The binder covers a run of strands and the neighbouring helices on a PqqD family protein from Hyphomicrobiales, a surface that mixes hydrophobic, acidic and basic side chains. All structures and binding outcomes here come from computation, not measurement.

Target sequence: MDSAARIRQANNQVSCDLDEETVILHLENSLYYGTDRVGACIWEALRRPARIDDICAAVMERFEVDEDRCRADVAKFLDRLRAAGLLDVIA

Starting antibody Fv: VH: QVQLQESGPGLVKPSETLSLTCAVSGYSGSIIFLGGWIRQPPGKGLEWIGSILGLGITNYNPSLKSRVTISVDTSKNQFSLKLSSVTAADTAVYYCAGISLSSFSLKNWGQGTLVTVSS VL: QSVLTQPPSVSAAPGQKVTISCSGSSSLTDDDGVSWYQQLPGTAPKRLIYDNYFRSSGIPDRFSGSKSGTSATLGITGLQTGDEADYYCGTSDSSDIIVFGGGTKLEIK

Backbone model:
């Protein structure tokens, strides 16, 4: 994922909190995708277009994690969201 | 509170197919998370069998791949395991678990069900 | 095929600290996230730690995780007799295949 890219939640889903974690329903395949608390934080930051730096800042504000680990975890999760069709990349 | 529950026969004969289902409960409706199957032979460690990661998207332990099918039934909010051509070596406690998309770890485990392969 | 190596057992007295190692020299990279699972006798595993560091909901902070290079560590402080269990590390590789360590039995003496 290009660090300058802006990214956001895809429109073809709905999500809600379940036990402080996020559950995402993909409206086309009808499958539920679960996240952890950190994943829920990332997902919330994607409600508006954001860069990876913005997402990492949001995570580090809420969780004790070093910056290099945070960037790696965020990048992996964004790739999985994109592969699941849950992410829009904005040019 | 989300709960997972395995169900299926506790005894399977050699050469037959082991078949289990995993149902999710504890929320105001039935919700199925993407998840996987893990087994543990008596007195031994955990072995991942496979996961379902999306509609028509599965991933299997290479050592079991030729005998494993994992599927989801969205109308019943269940996902299932079939393991064909079983032997005594397939005797184990079988667990289903939910997979976190963010960490790719097994966040919610069922109670487990013992399946014995015996004549 | 990935291999995660754990010591077969560790022991310590109540109130002490213990660490459990998980090494995967060829199967863990700096980018891999390690999870830790506790299996109390006769029960299903429960996730303690995900992504090397983060505790699952409801897990007390006396449980901690760390990772350096190809080695991960579960730390438990203030040991209680109820911590006597088997502990497994786990990770996923680039093909999303999940592997577990062989497990470590923690004995509280």
């Amino acid at each position: 994922m290009d660090s300058a890219a802006r990214i956001r939640q895809a429109n073809n889903q709905v999500s809600c909190d379940l036990d402080e974690e996020t559950v995402i329903l993909h409206l086309e395949n009808s499958l539920y995708y679960g996240t952890d608390r950190v994943g829920a934080c990332i997902w919330e930051a994607l409600r508006r277009p954001a860069r990876i730096d913005d997402i990492c800042a949001a995570v580090m504000e809420r969780f004790e994690v070093d910056e290099d680990r945070c960037r790696a975890d965020v990048a992996k999760f964004l790739d999985r969201l994109r592969a699941a069709g849950l992410l829009d990349v904005i040019a | 509170q989300v709960q997972l529950q395995e169900s299926g026969p506790g005894l399977v004969k050699p050469s037959e197919t082991l078949s289990l289902t995993c149902a999710v409960s504890g929320y105001s409706g039935s919700i199925i998370f993407l998840g996987g199957w893990i087994r543990q032979p008596p007195g031994k460690g955990l072995e991942w069998i496979g996961s379902i990661l999306g509609l028509g998207i599965t991933n299997y332990n290479p050592s079991l791949k030729s005998r494993v099918t994992i599927s989801v039934d969205t109308s019943k909010n269940q996902f299932s395991l079939k393991l064909s051509s079983v032997t005594a070596a397939d005797t184990a406690v079988y667990y289903c678990a939910g997979i976190s998309l963010s960490s790719f770890s097994l966040k919610n485990w069922g109670q487990g069900t013992l399946v014995t392969v015996s004549s | 095929q990935s291999v995660l190596t754990q010591p077969p057992s560790v022991s310590a007295a109540p109130g002490q600290k213990v660490t459990i190692s998980c090494s995967g020299s060829s199967s863990l990279t700096d980018d891999d996230g390690v999870s830790w699972y506790q299996q109390l006798p006769g029960t299903a595993p429960k996730r303690l730690i995900y992504d090397n560091y983060f505790r699952s909901s409801g897990i007390p902070d006396r449980f901690s995780g760390s990772k350096s290079g190809t080695s991960a560590t579960l730390g438990i402080t203030g040991l209680q007799t109820g911590d006597e269990a088997d502990y497994y590390c786990g990770t996923s590789d680039s093909s999303d295949i999940i592997v577990f360590g062989g497990g470590t039995k923690l004995e509280i003496k």

Numbering runs sequentially along each chain. Binder residues are marked heavy or light, and all others are the target's.

The first candidate combines heavy p.Ser30Asn, light p.Asp31Lys and light p.Phe54Leu. Heavy Ser30 has no stable contact, the backbone of light Asp31 hydrogen-bonds to Lys76, and light Phe54 rests against Val38, Phe63 and Val65. The variant shows reduced predicted binding. No reliable pose emerges. Charge repulsion near Lys76 or weaker hydrophobic packing could be responsible, but the replacements cannot be separated.

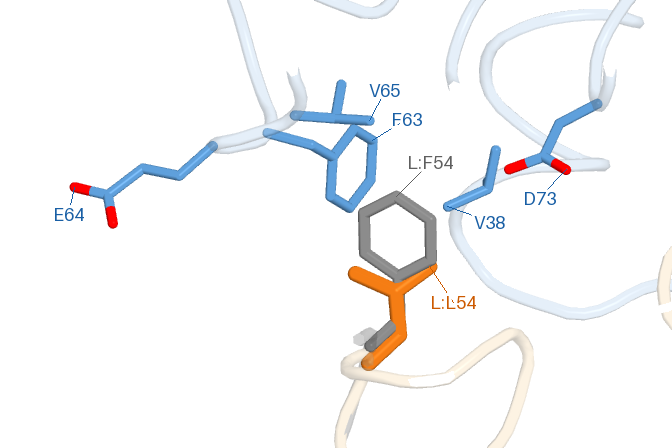
Light p.Phe54Leu near Val38, Phe63 and Val65, with the old side chain gray, the new one orange and target residues blue. The close-ups each come from a single predicted structure, whose polar contacts are dashed; the text counts only contacts that most of the models share.

Heavy p.Ser102Pro replaces a CDR-H3 serine that hydrogen-bonds to Asp36 and Arg80 and touches Phe77. The bottom line is much poorer predicted binding. The model cannot place this candidate with confidence. Proline restricts the backbone and lacks an amide hydrogen, which probably disrupts the loop's fit.

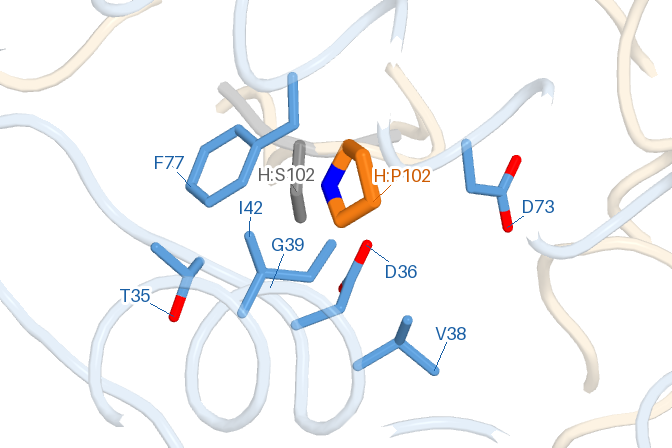
Heavy p.Ser102Pro with Asp36, Val38 and Phe77.

Light p.Asp32Leu changes a residue whose backbone hydrogen-bonds to Arg69. Predicted affinity after this replacement is reduced. The pose is uncertain, but an acid plausibly suits the basic surroundings of Arg69 and Lys76 better than leucine does.

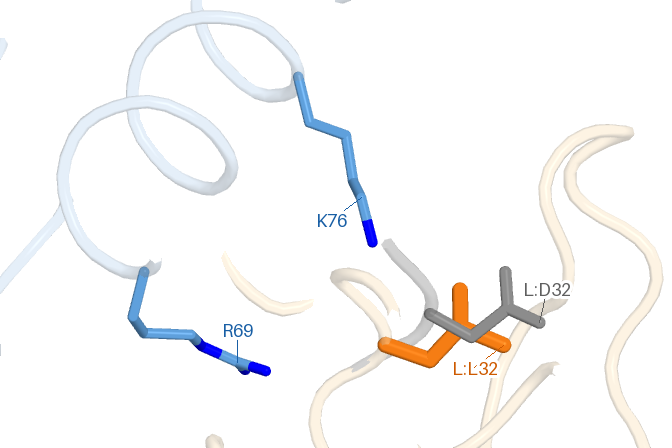
Light p.Asp32Leu with Arg69 and Lys76.

Heavy p.Leu34Met alters a CDR-H1 residue that pairs backbone to backbone with Tyr32 and lies against Tyr33. The model estimates that it diminishes binding. There is no dependable pose, though the longer, more flexible methionine may fit less well beside the strand.

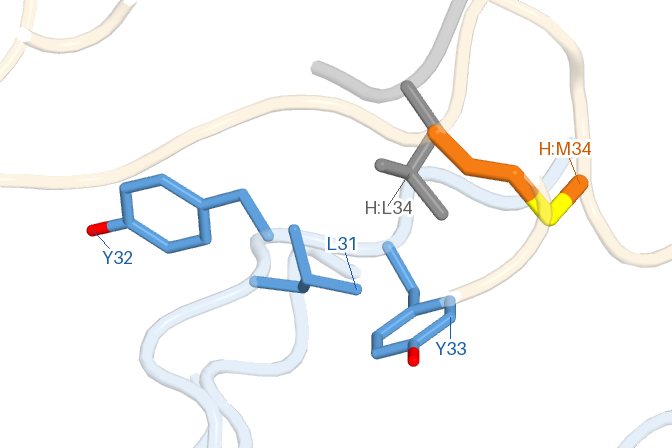
Heavy p.Leu34Met with Leu31, Tyr32 and Tyr33.

Heavy p.Leu101Asn replaces a leucine nestled among Tyr33, Phe77, Arg80 and Leu81, its backbone paired with Gly34. It is worth a look because it is predicted to impair binding severely. No convincing pose remains, probably because a small polar amide is a poor filling for this largely hydrophobic pocket.

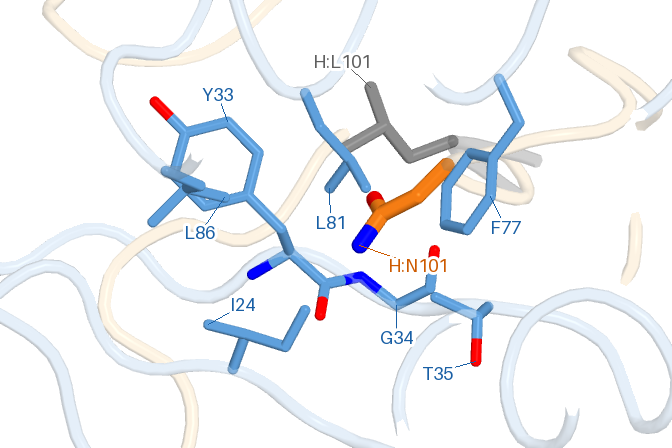
Heavy p.Leu101Asn, laid onto the parent's pose, with Tyr33, Phe77 and Leu81.

Heavy p.Phe33Leu shrinks a side chain that contacts Val23 and Gly34. The variant shows essentially unchanged predicted binding. The leucine leans on Tyr32 instead, and heavy Leu55 picks up Leu31, suggesting that the ring is dispensable. The parent sequence stays.

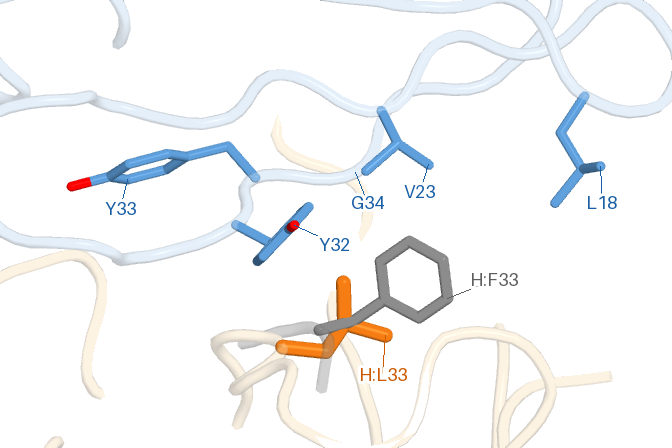
Heavy p.Phe33Leu with Val23, Tyr32 and Gly34.

Heavy p.Leu34Arg returns to the leucine beside Tyr32 and Tyr33. The bottom line is far poorer predicted binding. Again no pose is trustworthy. Taken with methionine, this suggests that the position dislikes extra length, and dislikes it more with a charge attached.

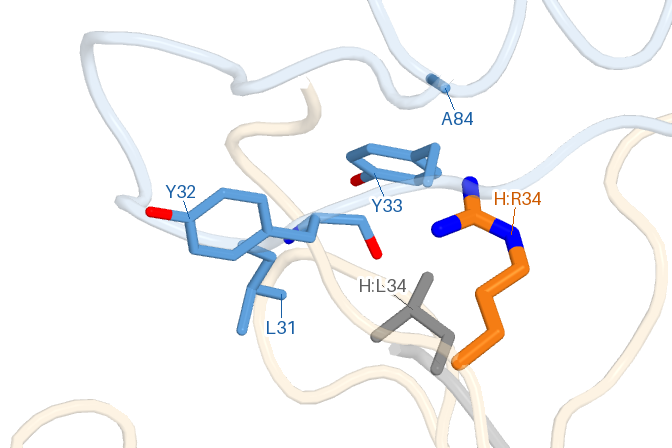
Heavy p.Leu34Arg, laid onto the parent's pose, with Leu31, Tyr32 and Tyr33.

Heavy p.Ser102Tyr puts a ring where serine touches Asp36, Phe77 and Arg80. Predicted affinity afterwards is about the same. Tyrosine lies against Asp36, Val38, Gly39, Ile42 and Phe77 and keeps the backbone bond to Arg80. The added packing may only offset the lost bonds to Asp36 and the lost pairing of heavy Leu34 with Tyr32. The replacement is not kept.

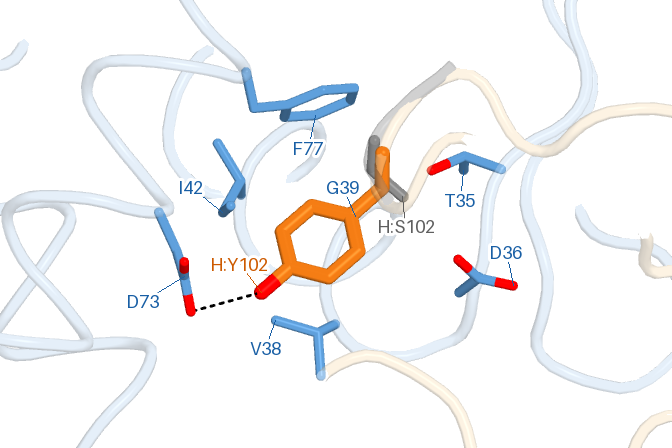
Heavy p.Ser102Tyr with Asp36, Val38, Ile42 and Phe77.

The next candidate joins heavy p.Tyr27Lys, p.Gly54Arg and p.Ser100Tyr. In the parent sequence, heavy Tyr27 contacts Leu18, heavy Gly54 grazes Leu31 and Tyr33, and heavy Ser100 hydrogen-bonds to Asp36. The model estimates no real change in binding. The lysine finds no lasting partner, the arginine bonds to the Ala83 backbone and touches Ala84, and the tyrosine bonds to Glu21 while covering Gly34 through Asp36. Gains and losses may cancel, and none of these replacements is retained.

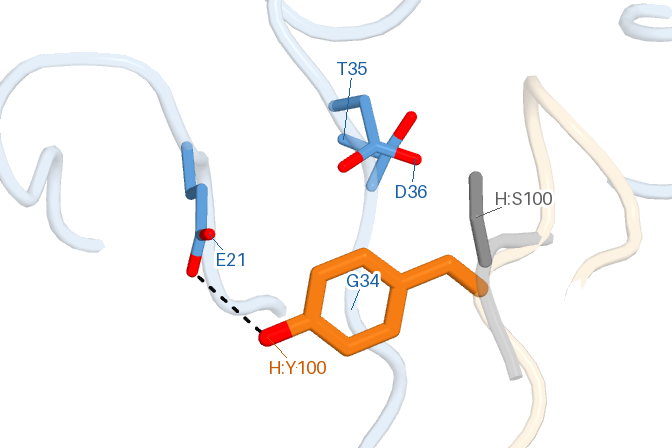
Heavy p.Ser100Tyr with Glu21, Gly34, Thr35 and Asp36.

Light p.Asn52Asp adds a charge to a CDR-L2 residue that only brushes Arg69. It deserves a look because it is predicted to improve binding. The aspartate forms a salt bridge with Arg69, the likely source of the gain. Elsewhere, heavy Lys107 gains a bridge to Asp36, while heavy Ser102 loses its bonds to Arg80 and the Asp36 side chain. This candidate becomes the parent sequence.

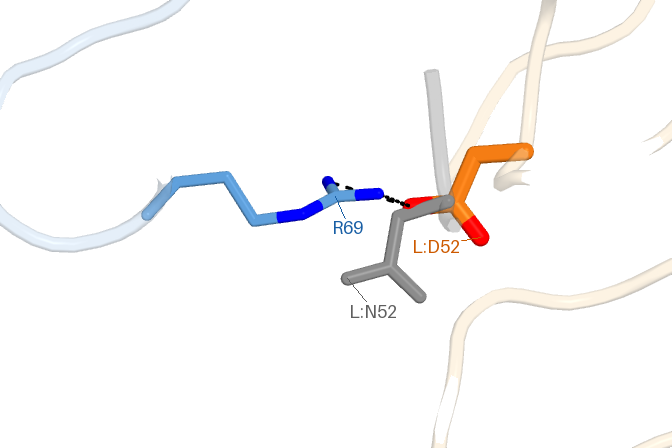
Light p.Asn52Asp with Arg69.

Light p.Ser57Asn replaces a serine that hydrogen-bonds to Asp19 in the new parent. The variant shows reduced predicted binding. Asparagine only skims Asp19, Glu21 and Arg37, and the bridge from heavy Lys107 to Asp36 disappears. The short hydroxyl seems to fit this acidic edge better, so serine stays.

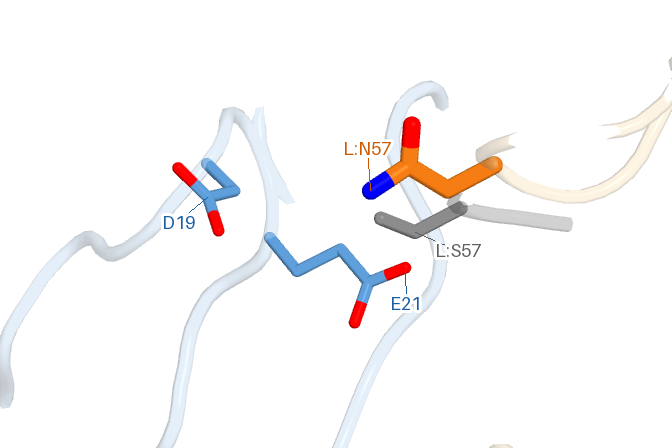
Light p.Ser57Asn with Asp19 and Glu21.

Heavy p.Phe33Gly comes together with light p.Ser92Ala and light p.Ile97Asn. Heavy Phe33 now rests on Tyr32, and neither light residue has a stable target contact. The bottom line is greatly improved predicted binding. The glycine pairs with the Tyr32 backbone in place of heavy Ile32, heavy Ile31 pairs with Ser30, and heavy Tyr27 settles against Tyr32. The new light residues also lack stable contacts. Removing the ring may let CDR-H1 align better along the strand, although no candidate isolates that effect. All three replacements enter the parent sequence.

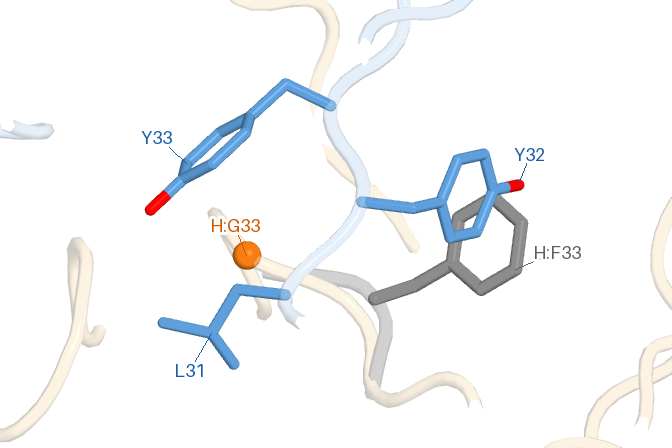
Heavy p.Phe33Gly, with the old binder laid onto the new pose, beside Leu31, Tyr32 and Tyr33.

Heavy p.Ser102Trp enlarges the serine, which now bonds to the Asp36 backbone and touches Phe77. Predicted affinity is essentially unchanged. Tryptophan reaches Val38, Gly39, Ile42, Asp73, Val74 and Phe77, with backbone bonds to Thr35 and Arg80, but heavy Leu101 loses its packing against Arg80 and Leu81. As with tyrosine, bulk seems to trade one contact for another. Serine remains.

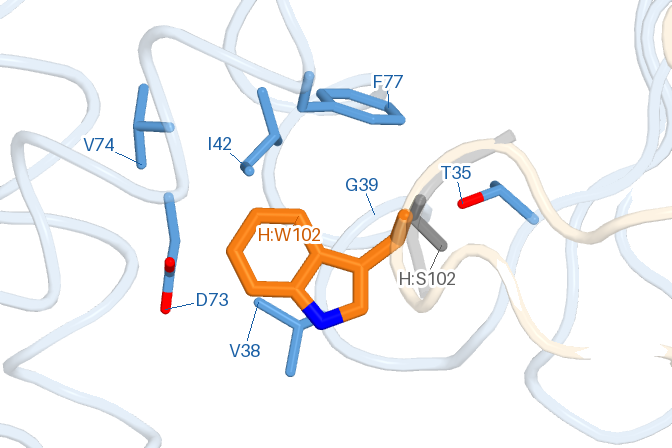
Heavy p.Ser102Trp with Val38, Ile42, Val74 and Phe77.

Heavy p.Ile31Leu changes a residue that pairs with the backbones of Ser30 and Tyr32 and contacts Leu31. The model estimates that binding stays about level. Leucine preserves all these contacts, so side-chain branching probably matters little here. Light Ser57 loses its bond to Asp19, suggesting that this bond is not essential in itself. The parent sequence is unaltered.

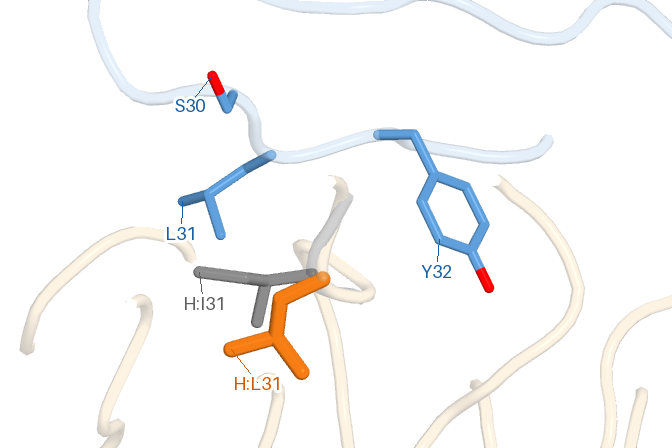
Heavy p.Ile31Leu with Ser30, Leu31 and Tyr32.

Heavy p.Ile57Thr replaces a CDR-H2 residue resting on Ala83. It merits a look because it hardly moves predicted binding. Threonine makes only glancing contact, while heavy Leu53 takes up packing against Ala83 and may compensate. Isoleucine stays.

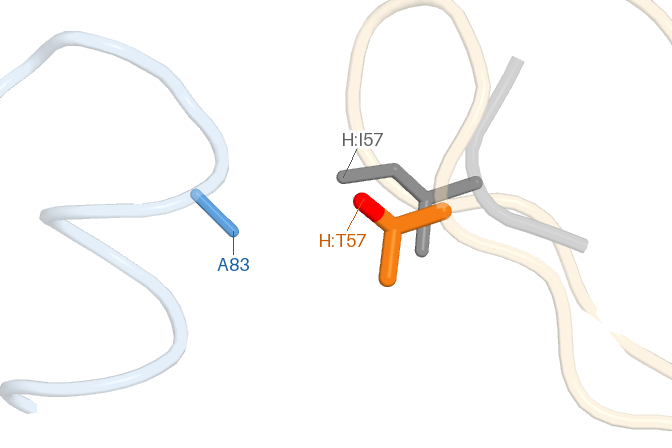
Heavy p.Ile57Thr with Ala83.

The best design overall carries heavy p.Phe33Gly and light p.Asn52Asp, p.Ser92Ala and p.Ile97Asn. It is predicted to bind far better than the start, with a confidently modelled interface.

Final sequence: VH: QVQLQESGPGLVKPSETLSLTCAVSGYSGSIIGLGGWIRQPPGKGLEWIGSILGLGITNYNPSLKSRVTISVDTSKNQFSLKLSSVTAADTAVYYCAGISLSSFSLKNWGQGTLVTVSS VL: QSVLTQPPSVSAAPGQKVTISCSGSSSLTDDDGVSWYQQLPGTAPKRLIYDDYFRSSGIPDRFSGSKSGTSATLGITGLQTGDEADYYCGTADSSDNIVFGGGTKLEIK

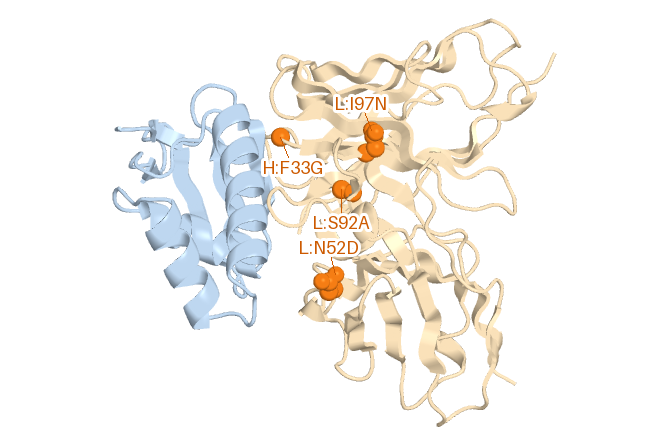
The whole final complex, with the target pale blue, the binder pale orange and the side chains that differ from the start as orange spheres.

The predictions favor a binder that pairs its backbone with the target strand from Ser30 to Gly34, through heavy Ile31, Gly33 and Leu101. Heavy 101 needs a hydrophobic side chain for the pocket of Tyr33, Phe77, Arg80 and Leu81. Heavy 31 accepts isoleucine or leucine, and glycine at heavy 33 is supported only alongside its two companion replacements. Heavy 102 tolerates serine or a large aromatic, with no gain from the bulk.

Around that core, the modelled interface favors complementary charge and polarity. Heavy Ser100, heavy Ser103 and light Arg47 meet Asp36, and heavy Lys107 meets Glu21, while light Phe54 covers Val38 and Phe63. Light-chain acids suit the basic helix: light Asp32 bridges to Lys76 and light Asp96 to Arg80. Aspartate is also preferred at light 52, although its bridge to Arg69 is not among the final contacts. The predictions argue most strongly against asparagine at heavy 101, proline at heavy 102 and arginine at heavy 34, and also against methionine at heavy 34, leucine at light 32 and asparagine at light 57.